# Mutations in an antibody Fv designed against a Vibrionaceae DUF3634 protein

The target was a DUF3634 domain-containing protein from Vibrionaceae.

Target sequence: MEYFLAGSFIALFAYLFIDRPILLIKFKDGRLLKKKGKIPHGFLHDCEEINKRTPVNGTIKVYRNRFTPAKLVLSKGIDHKVQQRIRNVFPYKSFK

Starting Fv, with heavy and light chains each numbered sequentially: VH: EVQLVQSGAEVKKPGASVKVSCKASGYGSTSSLAHWVRQAPGQGLEWMGRINLYDGETNYAQKFQGRVTMTRDTSISTAYMELSRLRSDDTAVYYCARLLGDYWGQGTLVTVSS VL: QSVLTQPPSVSEAPRQRVTISCSGSSSNFRDDDVHWYQQLPGKAPKLLIYYDNQRAAGVSDRFSGSKSGTSASLAISGLQSEDEADYYCAAEDLKTGHSVFGGGTKLTVL

Here is the predicted structure of the unmutated complex.
């Protein structure tokens, strides 16, 4: 009884404080491999256009939790200029 | 495949405002950035600013800060540019453009005459 | 914001090669994306080159772009009378989201 209640409280506490991605887009070798979550249509389209012109090789994630502002996270394998082009089209206001 | 259709020509007096519309159709109509570019008669292209059509965030050229307002209505795929306190040197063709300038509207002539 | 300088005009004979320069006024130009546009008389601009050196869809391989240091160039080989137009460079500052056009270059094919 006590251990079950303690485990339940720990699990609930961890659930409330773990950062979770709300969307993910993955490109490899000029292809869109994976998309998860509700992705703004304009942002997805712009990422696909960037990928056609200069391949994005990596992941685009957005984190938003109850306690933090939305955060765009780009994997390190993505070229620096391509990262800047993605940041330039990201709709920050949509995730405030 | 994308078409950008702008509102018709306008004649304004100094001190007035003008609001130009740019309606998009086709595949690229979902792209997030719309640019506004003007061209005075016999002159070159001048970037005025851009708007992110999804969230409404704007970036204006310093020259137009305080006189230009860019807005959008996503329900009708339309971007707007409003220029206030018009003067005769604002006479120009005003263009909208999407993406990197892959798509341009036909242009809107705004004439400001005293 | 950088100032982009282009020659006001260039001319060259048919079937020859011409180069149009675009000079940035600041060291930030190195980090900008440079695009090139063609404007035929009475028409809206048309994208030729993006990301310094990549041809837009449907653009002939007679057109090429390059960028080095604070300068960018558009080259047109095999000049044809239909190439007579105004040509604009533009620099996009990806950090601020601002863009600027060069003053434009009128190309005449003699």
């Amino acid at each position: 009884m006590e251990y079950f209640l303690a485990g339940s409280f720990i699990a609930l506490f961890a659930y409330l404080f773990i950062d979770r991605p709300i969307l993910l887009i993955k490109f490899k070798d000029g292809r869109l491999l994976k998309k998860k979550g509700k992705i703004p249509h304009g942002f997805l389209h712009d990422c696909e256009e960037i990928n056609k012109r200069t391949p994005v090789n990596g992941t685009i994630k957005v984190y938003r939790n109850r306690f933090t502002p939305a955060k765009l996270v780009l994997s390190k394998g993505i070229d620096h200029k391509v990262q800047q082009r993605i940041r330039n089209v990201f709709p920050y206001k949509s995730f405030k | 495949e994308v078409q950008l259709v702008q509102s018709g020509a306008e004649v304004k007096k100094p001190g007035a405002s003008v609001k130009v519309s740019c309606k998009a159709s086709g595949y690229g109509s979902t792209s997030s950035l719309a640019h506004w570019v003007r061209q005075a008669p016999g002159q070159g292209l001048e970037w005025m600013g851009r708007i992110n059509l999804y969230d409404g965030e704007t970036n204006y050229a310093q020259k137009f800060q305080g006189r230009v307002t860019m807005t959008r209505d996503t329900s009708i795929s339309t971007a707007y540019m409003e220029l206030s306190r018009l003067r005769s040197d604002d006479t120009a063709v005003y263009y909208c453009a999407r993406l990197l300038g892959d798509y341009w509207g036909q242009g809107t002539l705004v004439t400001v005459s005293s | 914001q950088s100032v982009l300088t282009q020659p006001p005009s260039v001319s060259e004979a048919p079937r020859q090669r011409v180069t149009i320069s675009c000079s940035g006024s600041s060291s930030n130009f190195r980090d900008d994306d440079v695009h090139w546009y063609q404007q035929l008389p009475g028409k809206a601009p048309k994208l030729l080159i993006y990301y310094d050196n990549q041809r837009a869809a449907g653009v002939s391989d007679r057109f090429s772009g390059s960028k080095s240091g604070t300068s960018a160039s558009l080259a047109i080989s095999g000049l044809q009378s239909e190439d007579e137009a105004d040509y604009y460079c533009a620099a996009e500052d990806l950090k601020t989201g601002h863009s600027v056009f060069g003053g434009g270059t009128k190309l005449t094919v003699l």

All structures and effects were computed predictions, and none was measured in the laboratory.

## Light Q54W and L94S

Light Q54W with L94S was predicted to be deleterious relative to the starting design, which remained the template. Light Gln54 had hydrogen-bonded to target Thr54, and light Leu94 had rested against target Gln84, Arg85 and Asn88. The variant could not be placed reliably, so disruption of either contact was only a possible cause.

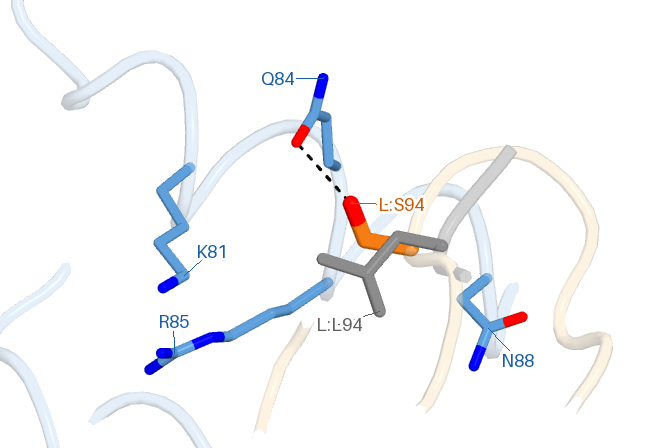
Light L94S beside target Lys81, Gln84, Arg85 and Asn88, with the old side chain in gray, the new one in orange and target residues in blue. Only one of the repeated predictions is pictured each time, with dashes for its possible hydrogen bonds; the text counts only contacts that most of the models share.

## Heavy E57I

With heavy E57I alone, the modelled interface improved greatly. Heavy Glu57 had only grazed target Tyr92 and Lys93, whereas isoleucine packed against Lys93, and heavy Thr30 gained contact with target His45. Lysine has a long hydrocarbon stem beneath its charge, which probably offered more to a nonpolar neighbour than to a glutamate that formed no salt bridge. This variant became the template.

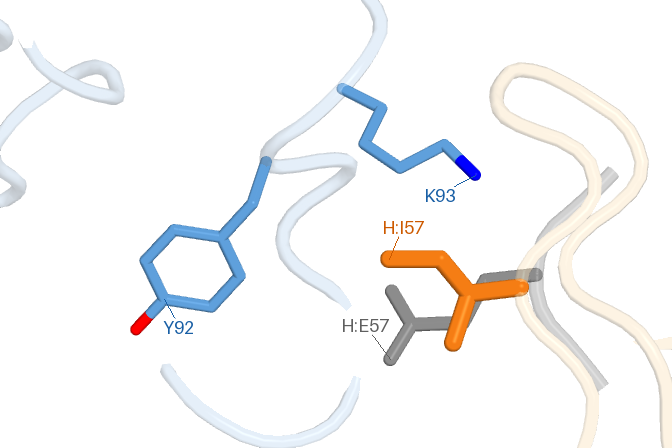
Heavy E57I with target Tyr92 and Lys93.

## Heavy G28S with light R30D, D93F and K95S

Combining heavy G28S with light R30D, D93F and K95S gave a variant predicted to bind worse. Heavy position 28 and light position 93 made no persistent contact before or after. Light Asp30 newly brushed target Lys81, and light position 95 stayed marginal to target Gln84. Light Asp52 even gained a salt bridge to target Lys81, and light Gln54 a hydrogen bond to target Thr54, so the contacts did not explain the decline.

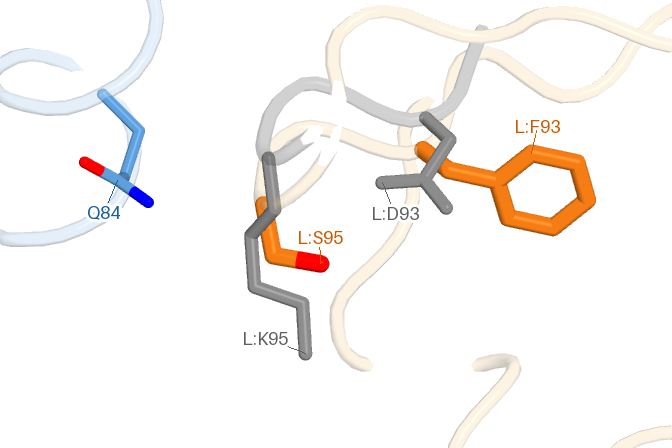
Light K95S and D93F with target Gln84.

## Heavy I57E with light Q54D, K95S and H98Y

The variant carrying heavy I57E and light Q54D, K95S and H98Y was expected to be a much weaker binder. It yielded no dependable structure. The three light residues had touched the target faintly at most, while heavy Ile57 had lain against target Lys93. Undoing the beneficial E57I was thus the likeliest cause, although the other mutations may have contributed.

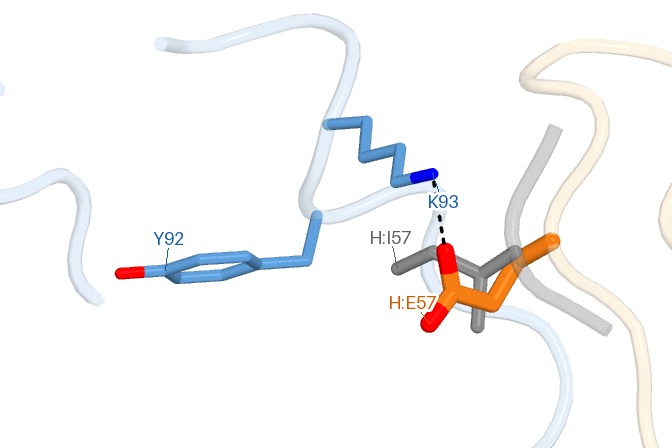
Heavy I57E with target Tyr92 and Lys93.

## Heavy L33E with light G97P

The modelled interface deteriorated sharply with heavy L33E and light G97P. Heavy Glu33, like the leucine before it, lay loosely near target Asp46 and Val89, an acidic and nonpolar setting that may disfavor a carboxylate. Light Pro97 settled against target Asn88, which gained a hydrogen bond from the light Leu94 backbone but lost side-chain bonds with heavy Arg50 and light Glu92. Heavy Thr30 also left target His45. Neither mutation was tested alone.

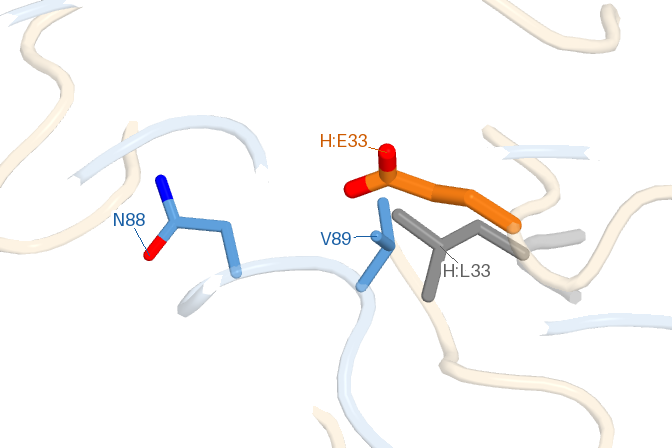
Heavy L33E with target Asn88 and Val89.

## Heavy S31G with light N53S, D93S and G97T

Together, heavy S31G and light N53S, D93S and G97T were predicted to be beneficial, and all were carried into the template. Light Thr97 packed against target Asn88, which glycine had scarcely reached; light Ser93 brushed the same residue, and light Ser53 made no stable contact.

Heavy Gly31 itself only skimmed target Gly42, His45 and Asp46. Around it, however, heavy Ser29 replaced Thr30 against target His45, heavy Ser32 bonded to the target Phe43 backbone, and heavy Tyr54 met target Pro40. Glycine's flexibility may have let the first heavy loop fit the helix better. The gain came despite lost hydrogen bonds from heavy Arg50 and light Glu92 to the target Asn88 side chain.

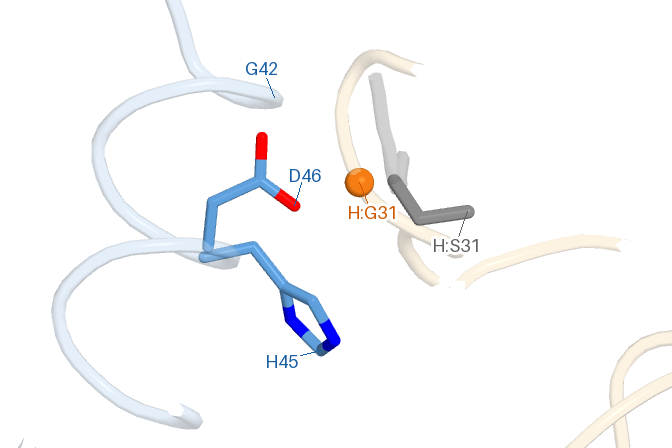
Heavy S31G with target Gly42, His45 and Asp46.

## Heavy S29Y with light D33E

Heavy S29Y paired with light D33E was predicted to be strongly deleterious. Heavy Tyr29 kept serine's packing with target His45 and bonded to target Gly42 and Asp46. Yet heavy Ser32 and Arg50 lost their bonds to the backbones of target Phe43 and Asn88, and heavy Asn52 left target Pro91. Light Asp33 had formed salt bridges with target Lys81 and Arg85, but the longer glutamate kept only Arg85. Either enlargement could have disturbed the fit.

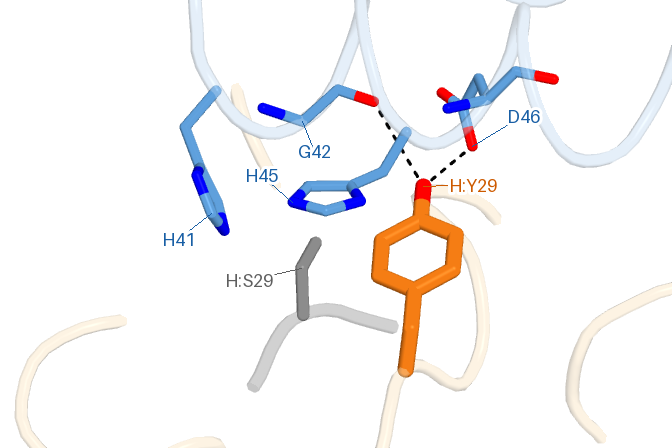
Heavy S29Y with target His41, Gly42, His45 and Asp46.

## Heavy G31Y and D55E

A variant with heavy G31Y and D55E was predicted to bind far worse. Heavy Glu55 reproduced aspartate's packing against target Pro91 and Lys93 and its bonds to the Tyr92 and Lys93 backbone. Heavy Tyr31 pressed against target His45, which heavy Ser29 lost, while heavy Ser32 and Asn52 lost bonds to the backbones of target Phe43 and Val89. This pattern suggested crowding by the ring, without excluding an effect of D55E.

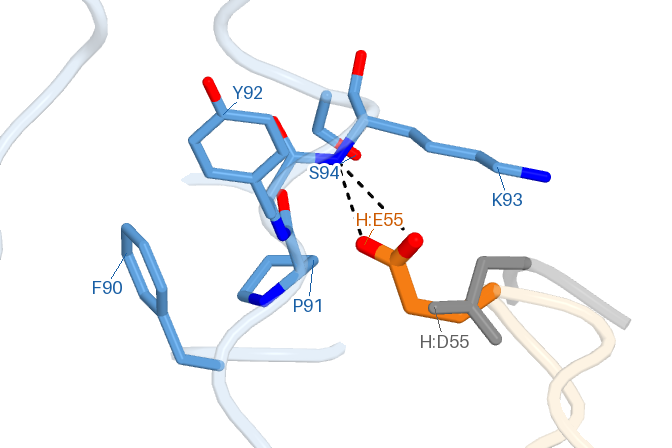
Heavy D55E with target Phe90 through Ser94, the old binder overlaid on the new pose.

## Heavy T30S, N52H, I57V and L99H

The modelled interface deteriorated when heavy T30S, N52H, I57V and L99H were combined. Heavy Ser30 and Val57 contacted the target much as their predecessors had. Heavy His52 added packing against target Val89, and heavy His99 engaged target His45 and Glu49 where leucine had made only faint contact. Heavy Ser32 moved against target Gly42 but lost its bond to the Phe43 backbone, a possible cause that could not be traced to one mutation.

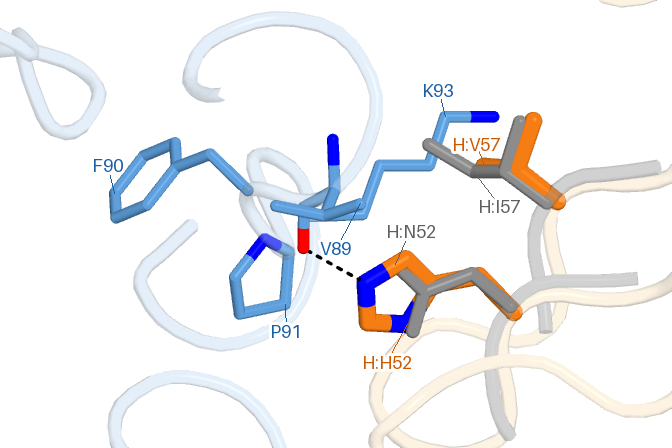
Heavy N52H and I57V with target Val89, Phe90, Pro91 and Lys93.

## Heavy G31K with light D31Y

Heavy G31K plus light D31Y was expected to give a much weaker binder. In the template, heavy Gly31 had skimmed target Gly42, His45 and Asp46, and light Asp31 had just reached target Lys81. No trustworthy pose emerged for the variant. A long lysine may have been hard to accommodate beside the helix, and removing an acid near Lys81 may also have mattered.

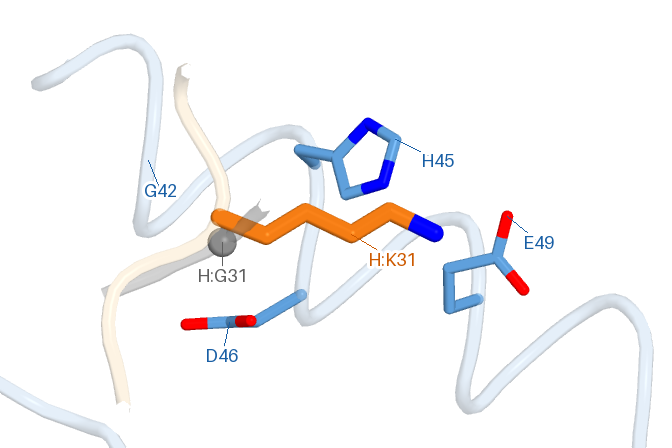
Heavy G31K overlaid on the earlier design's pose, with target Gly42, His45, Asp46 and Glu49.

## Heavy G101P

On its own, heavy G101P was predicted to be highly deleterious. Neither residue held a target contact, so the effect appeared indirect. Heavy Leu99 gained packing with target Glu49, but heavy Ser29, Ser32 and Asn52 lost their respective contacts with target His45, Phe43 and Pro91. Proline's restricted backbone may have altered how this particular template sat on the target.

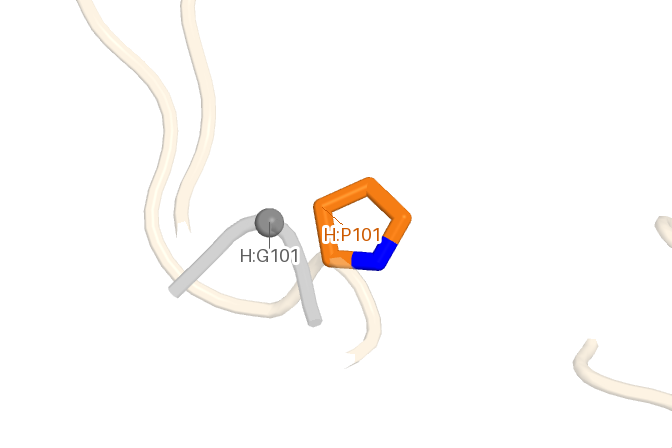
Heavy G101P, with no target residue near enough to be drawn.

## Heavy S32G, L99I and L100K with light D31Q

Much worse binding was predicted for heavy S32G, L99I and L100K with light D31Q, and the complex could not be modelled with confidence. Of the replaced residues, only heavy Ser32 had been firmly engaged, hydrogen-bonding to target Asp46 and the Phe43 backbone. Loss of its hydroxyl was a plausible explanation, though not one tested separately.

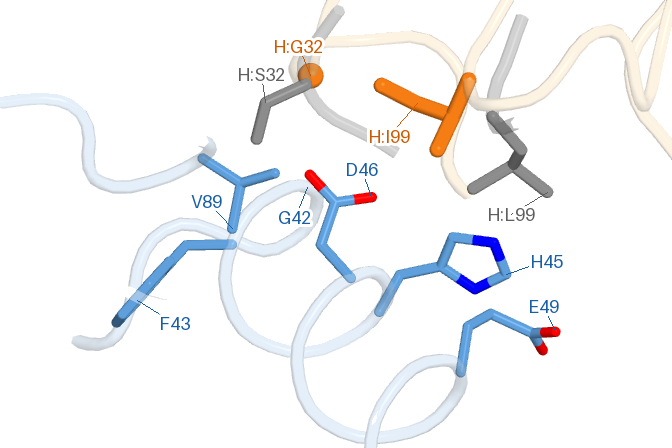
Heavy S32G and L99I with target Gly42, Phe43, His45, Asp46, Glu49 and Val89.

## Heavy L33F

The single mutation heavy L33F made the modelled interface deteriorate markedly. Phenylalanine lay against target Val89 as leucine had, and heavy Leu99 gained target Glu49. However, heavy Ser29 left target His45, and heavy Ser32 and Asn52 lost their bonds to the target Phe43 and Val89 backbones. The ring was probably too bulky to preserve the surrounding geometry.

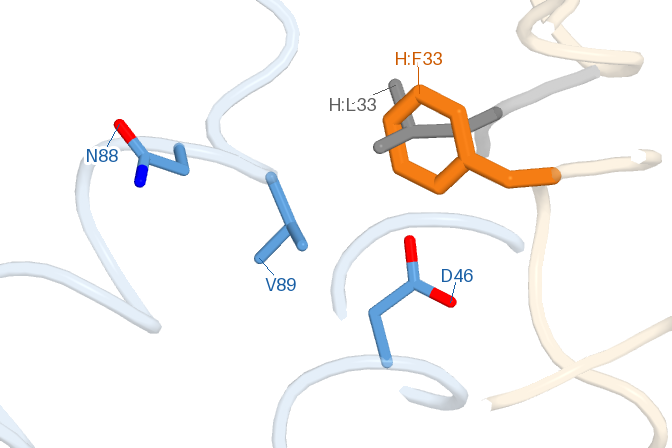
Heavy L33F with target Asp46, Asn88 and Val89.

## Heavy G31S

The reversion heavy G31S was predicted to be deleterious. Serine, like glycine, hardly touched the target, but its neighbours rearranged. Heavy Thr30 bonded to target His45, while heavy Ser29, Ser32 and Tyr54 gave up contacts with target His45, Phe43 and Pro40, respectively. Those same contacts had arrived with S31G. This variant isolated a benefit of glycine, most likely exerted through loop shape.

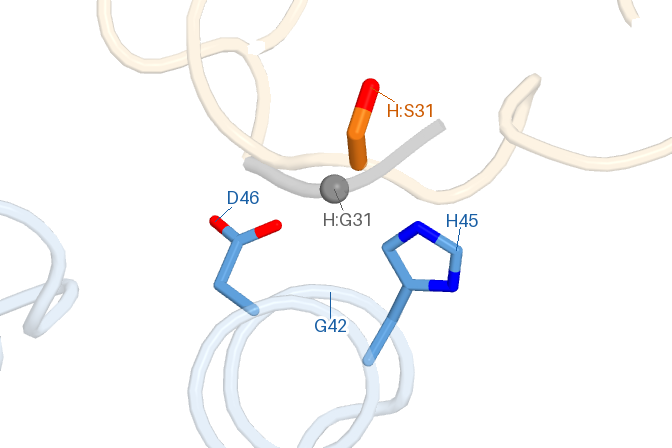
Heavy G31S with target Gly42, His45 and Asp46.

## Heavy L33I with light E92Q

The variant with heavy L33I and light E92Q was predicted to bind better and became the template. Heavy Ile33 retained leucine's packing against target Val89, and light position 92 had no lasting contact as either glutamate or glutamine. Isoleucine preserved leucine's size and nonpolar character, but the contacts neither explained the gain nor showed which mutation produced it.

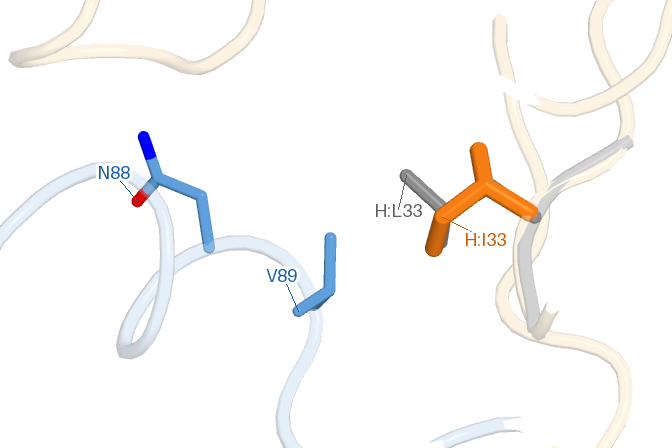
Heavy L33I with target Asn88 and Val89.

## Heavy G101P with light K95S

Heavy G101P, now accompanied by light K95S, was predicted to be neutral, and the template was kept. Neither position engaged the target before or after. The earlier penalty for proline therefore seemed to depend on context, whether the updated template or the accompanying serine.

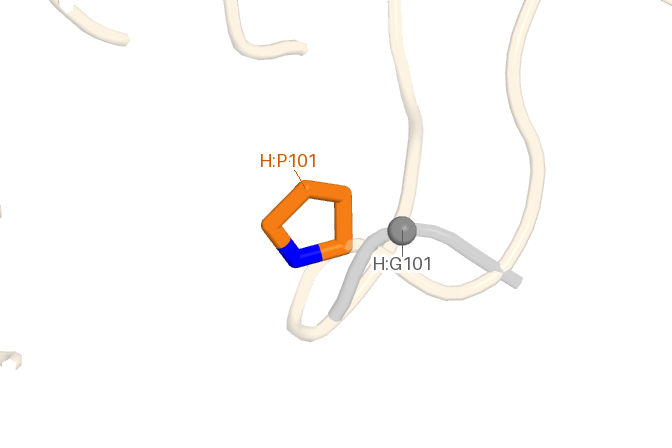
Heavy G101P, without any target residue in drawing range.

## Light R30E and Y51L

Light R30E with Y51L left predicted binding essentially unchanged, and neither was adopted. Light Leu51 packed against target Arg53 and Arg85 as tyrosine had, suggesting that a ring was not essential there. Light Glu30 lacked arginine's slight contact with target Lys81. The salt bridge between heavy Asp102 and target Arg53 also disappeared, with no evident net cost.

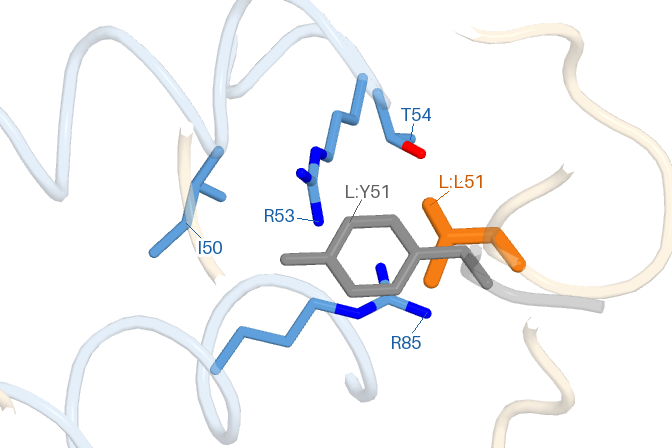
Light Y51L with target Ile50, Arg53, Thr54 and Arg85.

## The resulting design and the target's preferences

The best design carried heavy S31G, L33I and E57I with light N53S, E92Q, D93S and G97T. Its interface was modelled confidently, and it was expected to be a much stronger binder than the starting Fv.

Final sequence: VH: EVQLVQSGAEVKKPGASVKVSCKASGYGSTGSIAHWVRQAPGQGLEWMGRINLYDGITNYAQKFQGRVTMTRDTSISTAYMELSRLRSDDTAVYYCARLLGDYWGQGTLVTVSS VL: QSVLTQPPSVSEAPRQRVTISCSGSSSNFRDDDVHWYQQLPGKAPKLLIYYDSQRAAGVSDRFSGSKSGTSASLAISGLQSEDEADYYCAAQSLKTTHSVFGGGTKLTVL

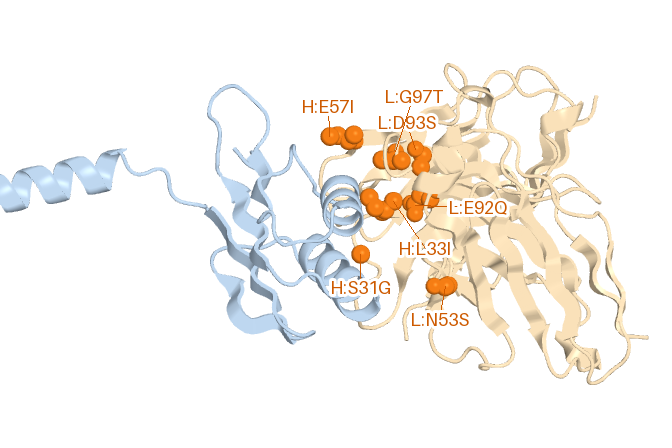
The whole final complex, with the target in pale blue, the binder in pale orange and side chains that differ from the start as orange spheres.

Against the target helix spanning Gly42 to Asp46, the predictions favored small residues: heavy Ser29 at target His45, glycine at heavy position 31, and heavy Ser32 bonding to target Asp46 and the helix backbone. They favored medium-sized aliphatic side chains at heavy position 33, against target Val89, and at heavy position 57, against target Lys93, where isoleucine gave the clearest gain. Heavy Arg50, Asn52, Tyr54 and Asp55 supplied polar groups for hydrogen bonds to the target backbone.

On the light chain, the favored design used the short acid Asp33 to bridge target Lys81 and Arg85, with Leu94 against target Lys81 and Gln84 and Thr97 against target Asn88. Light Tyr50 and Tyr51 joined heavy Leu100 and Asp102 around target Arg53. These preferences were less certain because none was tested alone.

The predictions argued against replacing heavy Gly31, placing phenylalanine at heavy position 33 or restoring glutamate at heavy position 57. Combined mutations also cautioned against bulk at heavy position 29, an acid at heavy position 33 and loss of the heavy Ser32 hydroxyl. New contacts made by a larger side chain generally did not compensate when the established hydrogen bonds were lost.